# Side-chain changes in a minibinder against SdhE

The target was the FAD assembly factor SdhE from Candidatus Tenderia electrophaga, and the binder was a helical protein of 91 residues. All structures and binding outcomes here were computed, and none was measured experimentally.

Target sequence: MSAEPDLNQATKSRLQWRCRRGMLELDLLLQPFVERRYDHLSAEEKQQFHALLDFQDQELLECLMLQKPPEDETLNDIIRKVRNTV

Starting binder: SPRSREELEREILRLIREALRALREFLENGDEDFLREFRRLYRRIVRIYRGNPGISEKFRNDVKILDMLLAAAEEKARELRRRRGRRRRRQ

This is the structural model for those sequences.
């Protein structure tokens, strides 16, 4: 049994919806991250990931695939974690 | 003359941007000319990636994602060819 009660099924399902961006590039980065790494993030890291998901698709692609630094520097660490999922 | 690491990083990022654009065109319209362009750009990216250790470290996960994208694009191409083959058989 997962010892992560902070992420129930309804919350995970909403997160998966937000990660289905309709761009294959983003989906290949975000969906494995949610499946493999999200549950192990601290609460603060989870909030940073949610803030990252508020980006427009093109900006998110620039940060994740084209290494553009975000305006909000507090997001650098979560971006690095998403990029490094495999 | 040897290119600086910064020049190589700019080049590989430019190629990644162009590859992603070509891939999107292929996925949207099925035009295999864009898949051919994506493959060409992918090979150039990999050449830079493998030939430069500092680049290899910084771009490892980008290349892994491009590998996955290439596999998905090739599967899409096979699917499209099967659909076209079915239509020719009905003639």
């Amino acid at each position: 049994m997962s010892a992560e009660p902070d992420l129930n099924q309804a919350t995970k399902s909403r997160l998966q919806w937000r990660c289905r961006r309709g761009m294959l590039e983003l989906d290949l980065l975000l969906q494995p991250f949610v499946e493999r790494r999200y549950d192990h993030l601290s609460a603060e890291e989870k909030q940073q990931f949610h803030a990252l998901l508020d980006f427009q698709d093109q900006e998110l692609l620039e940060c994740l695939m084209l290494q553009k630094p975000p305006e909000d520097e507090t997001l650098n660490d979560i971006i690095r974690k998403v990029r490094n999922t495999v | 003359s040897p290119r600086s690491r910064e020049e190589l990083e700019r080049e590989i990022l430019r190629l990644i941007r162009e590859a992603l654009r070509a891939l999107r065109e292929f996925l949207e319209n099925g035009d295999e000319d864009f898949l051919r362009e994506f493959r060409r750009l992918y090979r150039r990216i990999v050449r830079i990636y493998r030939g430069n250790p500092g680049i290899s470290e910084k771009f490892r996960n980008d290349v892994k994602i491009l590998d996955m994208l290439l596999a998905a694009a090739e599967e899409k191409a096979r699917e499209l060819r099967r659909r076209r083959g079915r239509r020719r058989r009905r003639q």

The target site combined nonpolar helical residues (L24, L28, L29, L61, L64, M65) with charged ones (E25, E62, R83) and loop residues including L66 and Q67. The binder faced it with helices 1 and 3. Each candidate changed binder residues in the parent sequence, the best design up to that point, and was compared with it.

## Candidate 1: F59W+K64R

In helix 3, F59 lay against target Q67 and K64 against target V86. The predicted interface became neither stronger nor weaker, and the parent sequence was kept. The new residues retained these partners, and R64 added a hydrogen bond to the V86 backbone. Loss of binder R24's salt bridge to target E25 may have offset it.

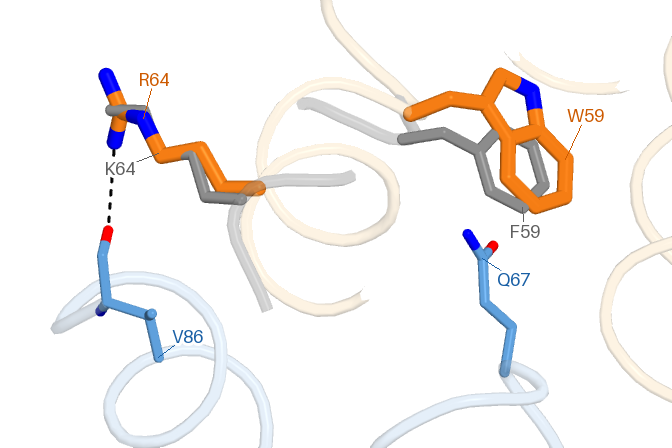
F59W+K64R near target Q67 and V86, with old side chains gray, new ones orange and target residues blue. In every panel, a dashed line is a polar contact in that particular model; the text follows the consensus of the predictions, so the two can differ.

## Candidate 2: I65V+R83G

In helix 3, binder I65 touched target L29 and M65, while binder R83 had no stable contact. The outcome was a predicted gain in binding, and this became the parent sequence. V65 kept those partners and added target V86, while G83 remained off the interface. Valine may have fitted better, but the changes were not tested separately.

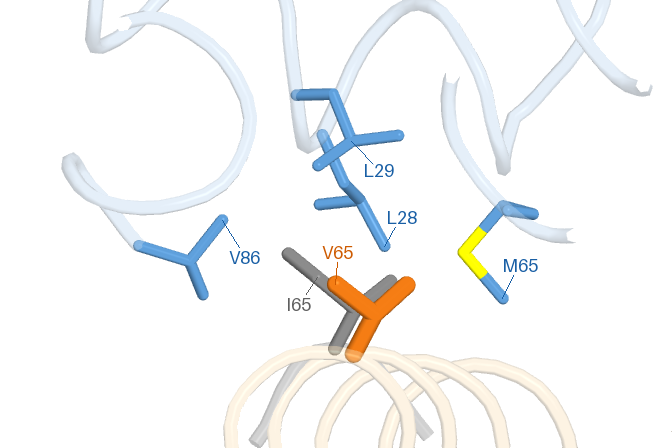
I65V with target L28, L29, M65 and V86.

## Candidate 3: D62Q

Binder D62, in helix 3, formed a hydrogen bond with target Q67 and a salt bridge with target R83. Predicted affinity increased, and the change was carried forward. Q62 instead bonded to the backbone of target L64 and rested on target M65. A longer, neutral amide probably suited this partly nonpolar spot better than a carboxylate, which is costly to bury.

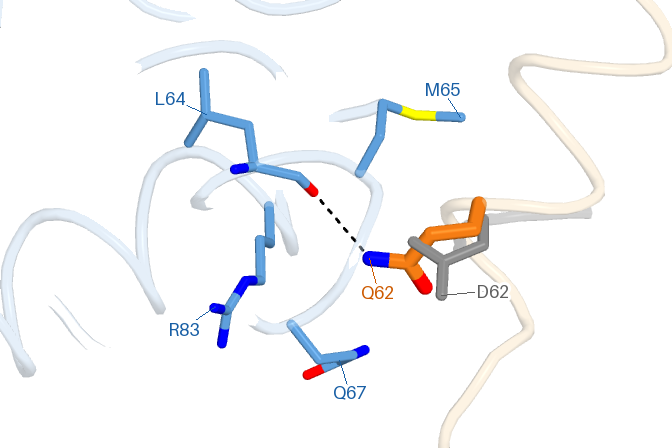
D62Q with target L64, M65, Q67 and R83.

## Candidate 4: L13V

L13, in helix 1, touched target L66 and Q67. The modelled interface was about as strong as before, and the change was not adopted. The shorter valine reached only L66, suggesting that the Q67 contact contributed little.

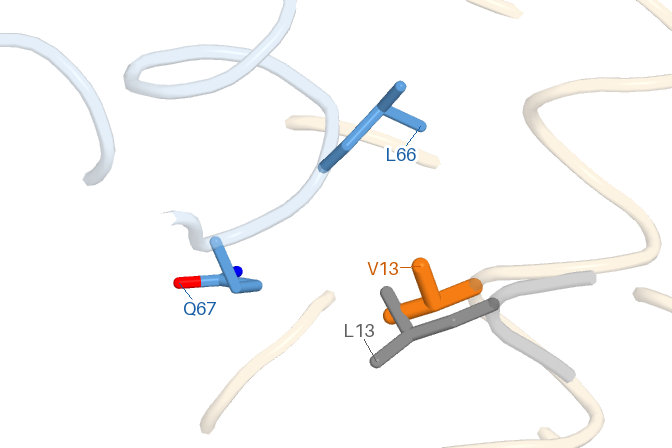
L13V with target L66 and Q67.

## Candidate 5: I16N

I16, in helix 1, sat against target L66. The result was a predicted loss of binding, so I16 stayed. N16 still touched L66 and bonded to the backbone of target M65, but a polar amide was probably a poor substitute for hydrocarbon beside a leucine.

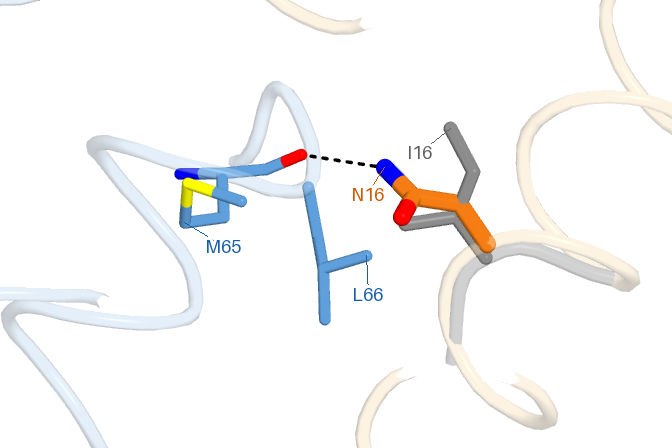
I16N with target M65 and L66.

## Candidate 6: L20F+L69A

L20 in helix 1 contacted target L61 and M65, and L69 in helix 3 contacted target L24, E25 and L28. Predicted affinity fell sharply, and the candidate was dropped. F20 touched target E25 and M65, A69 only grazed target L24 and L28, and binder Q62 lost its backbone bond. Either added bulk or lost packing could have been responsible.

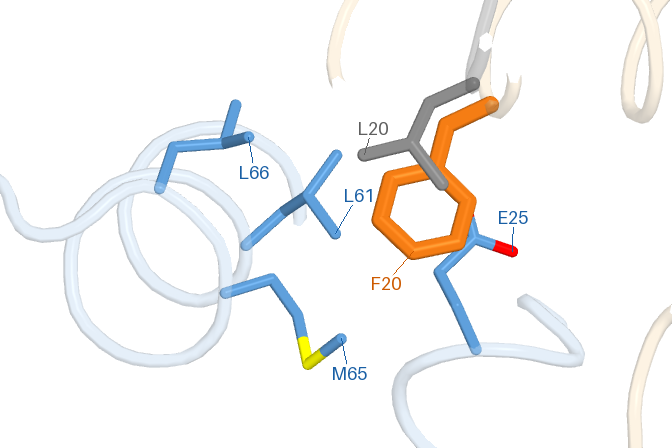
L20F with target E25, L61, M65 and L66.

## Candidate 7: L20F

Here L20, against target L61 and M65, was changed alone. The predicted interface became much weaker, and the parent sequence stood. F20 added target E25 and L66, but binder Q62 lost its bond to target L64, and binder V65 left target L29 and V86. The ring probably disturbed the seating of helix 3.

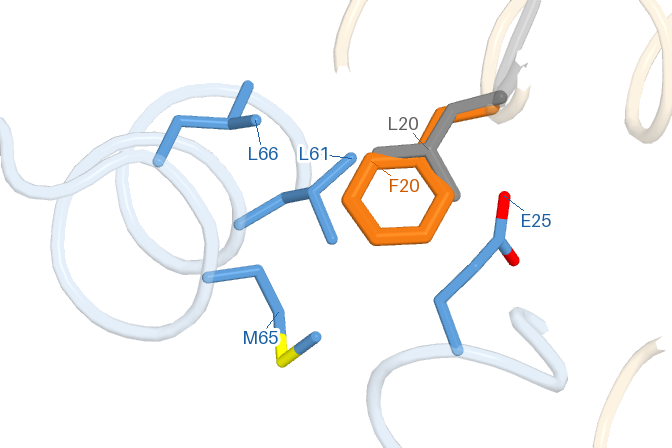
L20F with target E25, L61, M65 and L66.

## Candidate 8: L23K+N61Q

L23 in helix 1 only brushed target E25, while N61 in helix 3 hydrogen-bonded to target N84 and the backbone of target R83. The outcome was a computed gain in binding, giving a new parent sequence. K23 formed a salt bridge with E25. Q61 lay against target L29 and R83 and bonded to the backbone of target T85, while binder Q62 gained a bond to the R83 backbone. Charge pairing and the longer amide may both have helped.

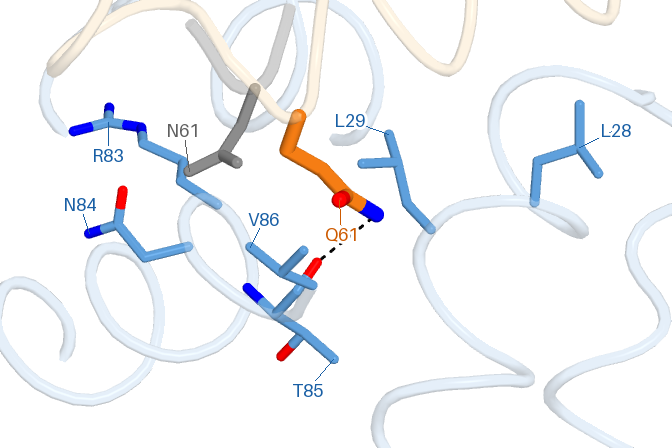
N61Q with target L28, L29, R83, N84, T85 and V86.

## Candidate 9: Q61F+L69V

Binder Q61 contacted target L29, R83 and T85, and L69 now touched target L24 and E25. Predicted affinity decreased greatly, and neither change was kept. F61 spread over target L29, M65, R83 and V86 without the T85 bond, and V69 touched only L24. Binder Q62 traded its bonds to target L64 and R83 for the backbone of target M65, suggesting a disturbed polar network.

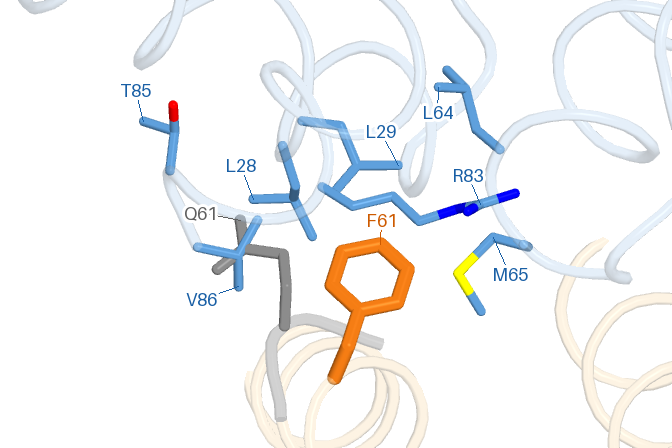
Q61F with target L28, L29, L64, M65, R83, T85 and V86.

## Candidate 10: V46M+Q61F

V46, in helix 2, had no persistent target contact, whereas binder Q61 bonded to target T85. The modelled interface became weaker, and the candidate was set aside. M46 stayed off the interface, and the contacts of binder F61 and Q62 shifted as before. The contacts did not explain why this loss was smaller.

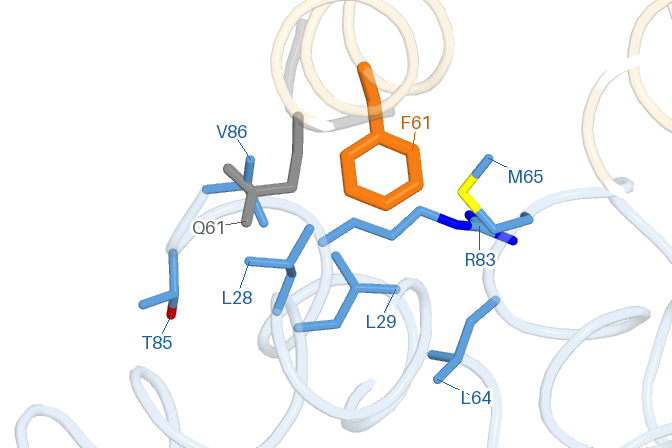
Q61F with target L28, L29, L64, M65, R83, T85 and V86.

## Candidate 11: Q61F

Binder Q61, which met target L29, R83 and T85, was changed alone. The outcome was a large predicted loss of binding, so Q61 remained. The same rearrangement followed, with phenylalanine as the only change. Its extra nonpolar contact apparently could not replace the original backbone bonds of binder Q61 and Q62.

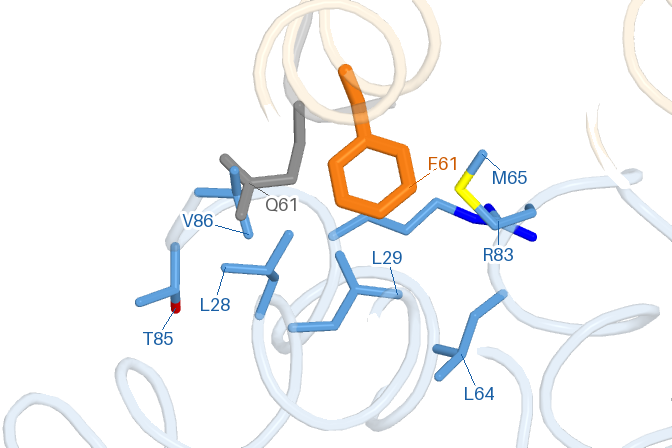
Q61F with target L28, L29, L64, M65, R83, T85 and V86.

## Candidate 12: K23G

K23 formed a salt bridge with target E25. Predicted affinity decreased, and lysine was retained. G23 made no lasting contact, although binder R24 paired with E25 instead. This suggested that the lysine bridge was useful, though glycine may also have destabilized helix 1.

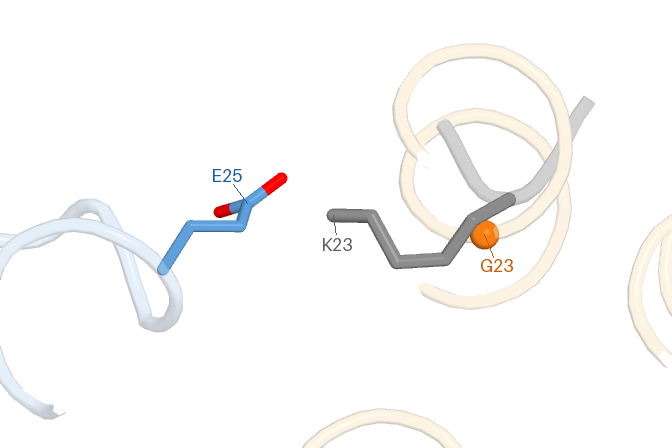
K23G with target E25.

## Candidate 13: L20F

In this parent sequence, L20 touched target E25 and L61. The computed interface became far weaker, and the change was rejected. F20 also reached target M65 and L66, but binder Q62 lost its backbone bonds and binder V65 lost target L29, again consistent with crowding.

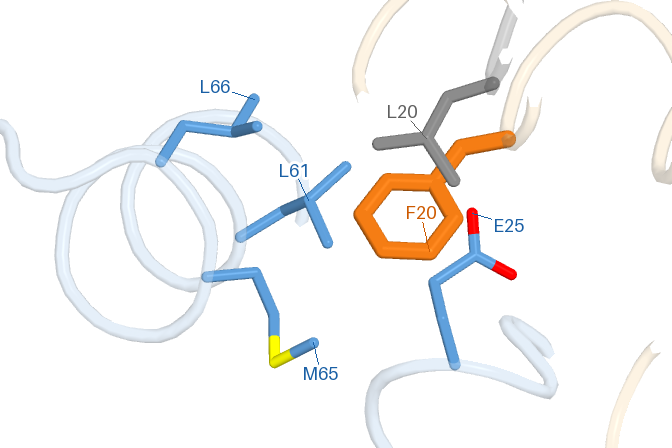
L20F with target E25, L61, M65 and L66.

## Candidate 14: L8K+L20F

L8, in helix 1, had no regular target contact, and L20 lay against target E25 and L61. The result was a large predicted loss of binding, leaving the parent sequence in place. K8 stayed clear of the target, F20 added target M65 and L66, and binder Q61 lost target L29 and T85. The ring was the likely cause, given its effect alone.

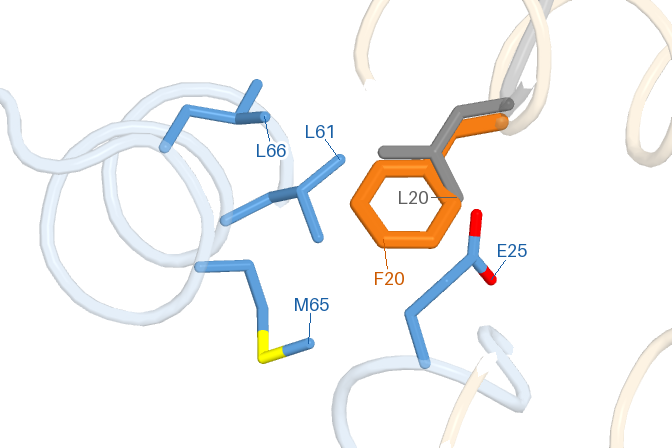
L20F with target E25, L61, M65 and L66.

## Candidate 15: L8K+L69A

L8 was off the interface, and L69 rested on target L24 and E25. Predicted affinity stayed about level, and the parent sequence was kept. K8 again made no stable contact and A69 only skimmed those partners, while binder K23 and V65 gained packing against E25. Position 69 apparently did not need a large side chain.

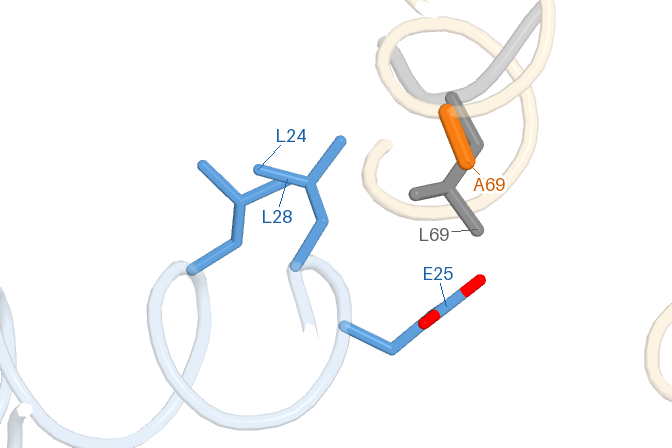
L69A with target L24, E25 and L28.

## Candidate 16: L13I+F59L+L69V

L13 touched target L66 and Q67, F59 touched target Q67, and L69 touched target L24 and E25. The predicted interface became stronger, and these changes entered the parent sequence. Each new residue kept the same partners, and binder V65 added E25. Subtly better packing was plausible, but the contacts did not explain the gain or single out one change.

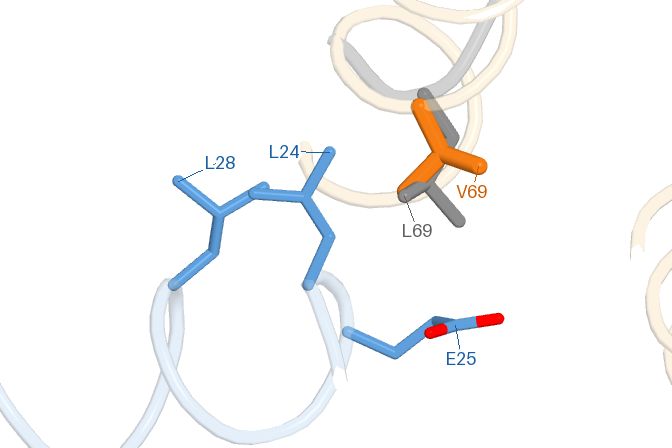
L69V with target L24, E25 and L28.

## Candidate 17: L20F+A72K

L20 contacted target E25, L61 and M65, and A72 in helix 3 scarcely reached target L24. The outcome was a large modelled loss of binding, and the candidate was discarded. F20 kept the same partners and K72 lay against L24, but binder V65 lost target L29. The ring was again the likely cause, although A72K was not tested alone.

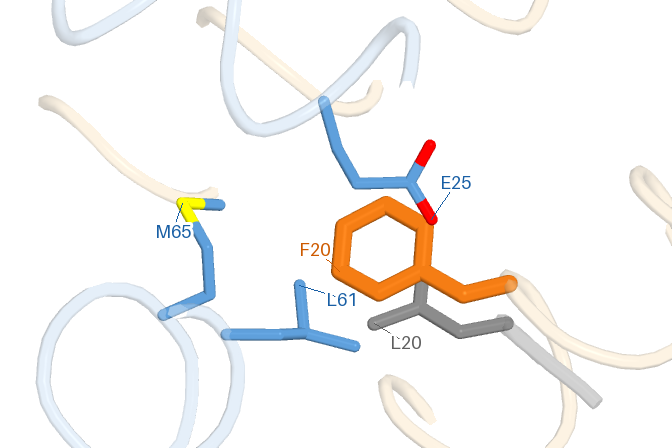
L20F with target E25, L61 and M65.

## The final design and the target's preferences

Candidate 16 was the best overall, combining L13I+L23K+F59L+N61Q+D62Q+I65V+L69V+R83G. It was predicted to bind far better than the starting design, with a confidently modelled interface.

Final binder: SPRSREELEREIIRLIREALRAKREFLENGDEDFLREFRRLYRRIVRIYRGNPGISEKLRQQVKVLDMVLAAAEEKARELRRGRGRRRRRQ

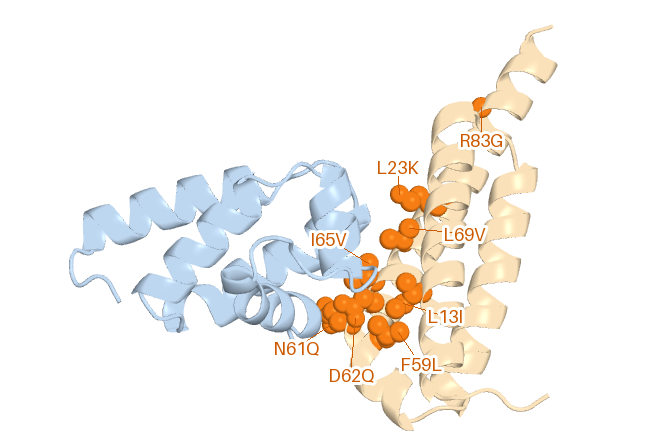
The final complex, with the target pale blue, the binder pale orange and side chains that differ from the start as orange spheres.

The predictions favored an aliphatic core. Binder L20 lay on target E25, L61 and M65, while binder V65, M68 and V69 together covered target L24, L28 and L29. Binder I13, I16 and L59 covered the target's L66 and Q67 loop, with some latitude at positions 13 and 59, as at 69.

Around this core, the predictions favored lysine at binder position 23, opposite target E25, and glutamine at binder positions 61 and 62, with Q62 bonding to the backbone of target L64 and R83. Binder R17 paired with target E62 but was never varied. They disfavored phenylalanine at binder positions 20 and 61, asparagine at 16 and glycine at 23. Added contacts at one position were generally a poor trade when they came with lost packing or backbone bonds nearby.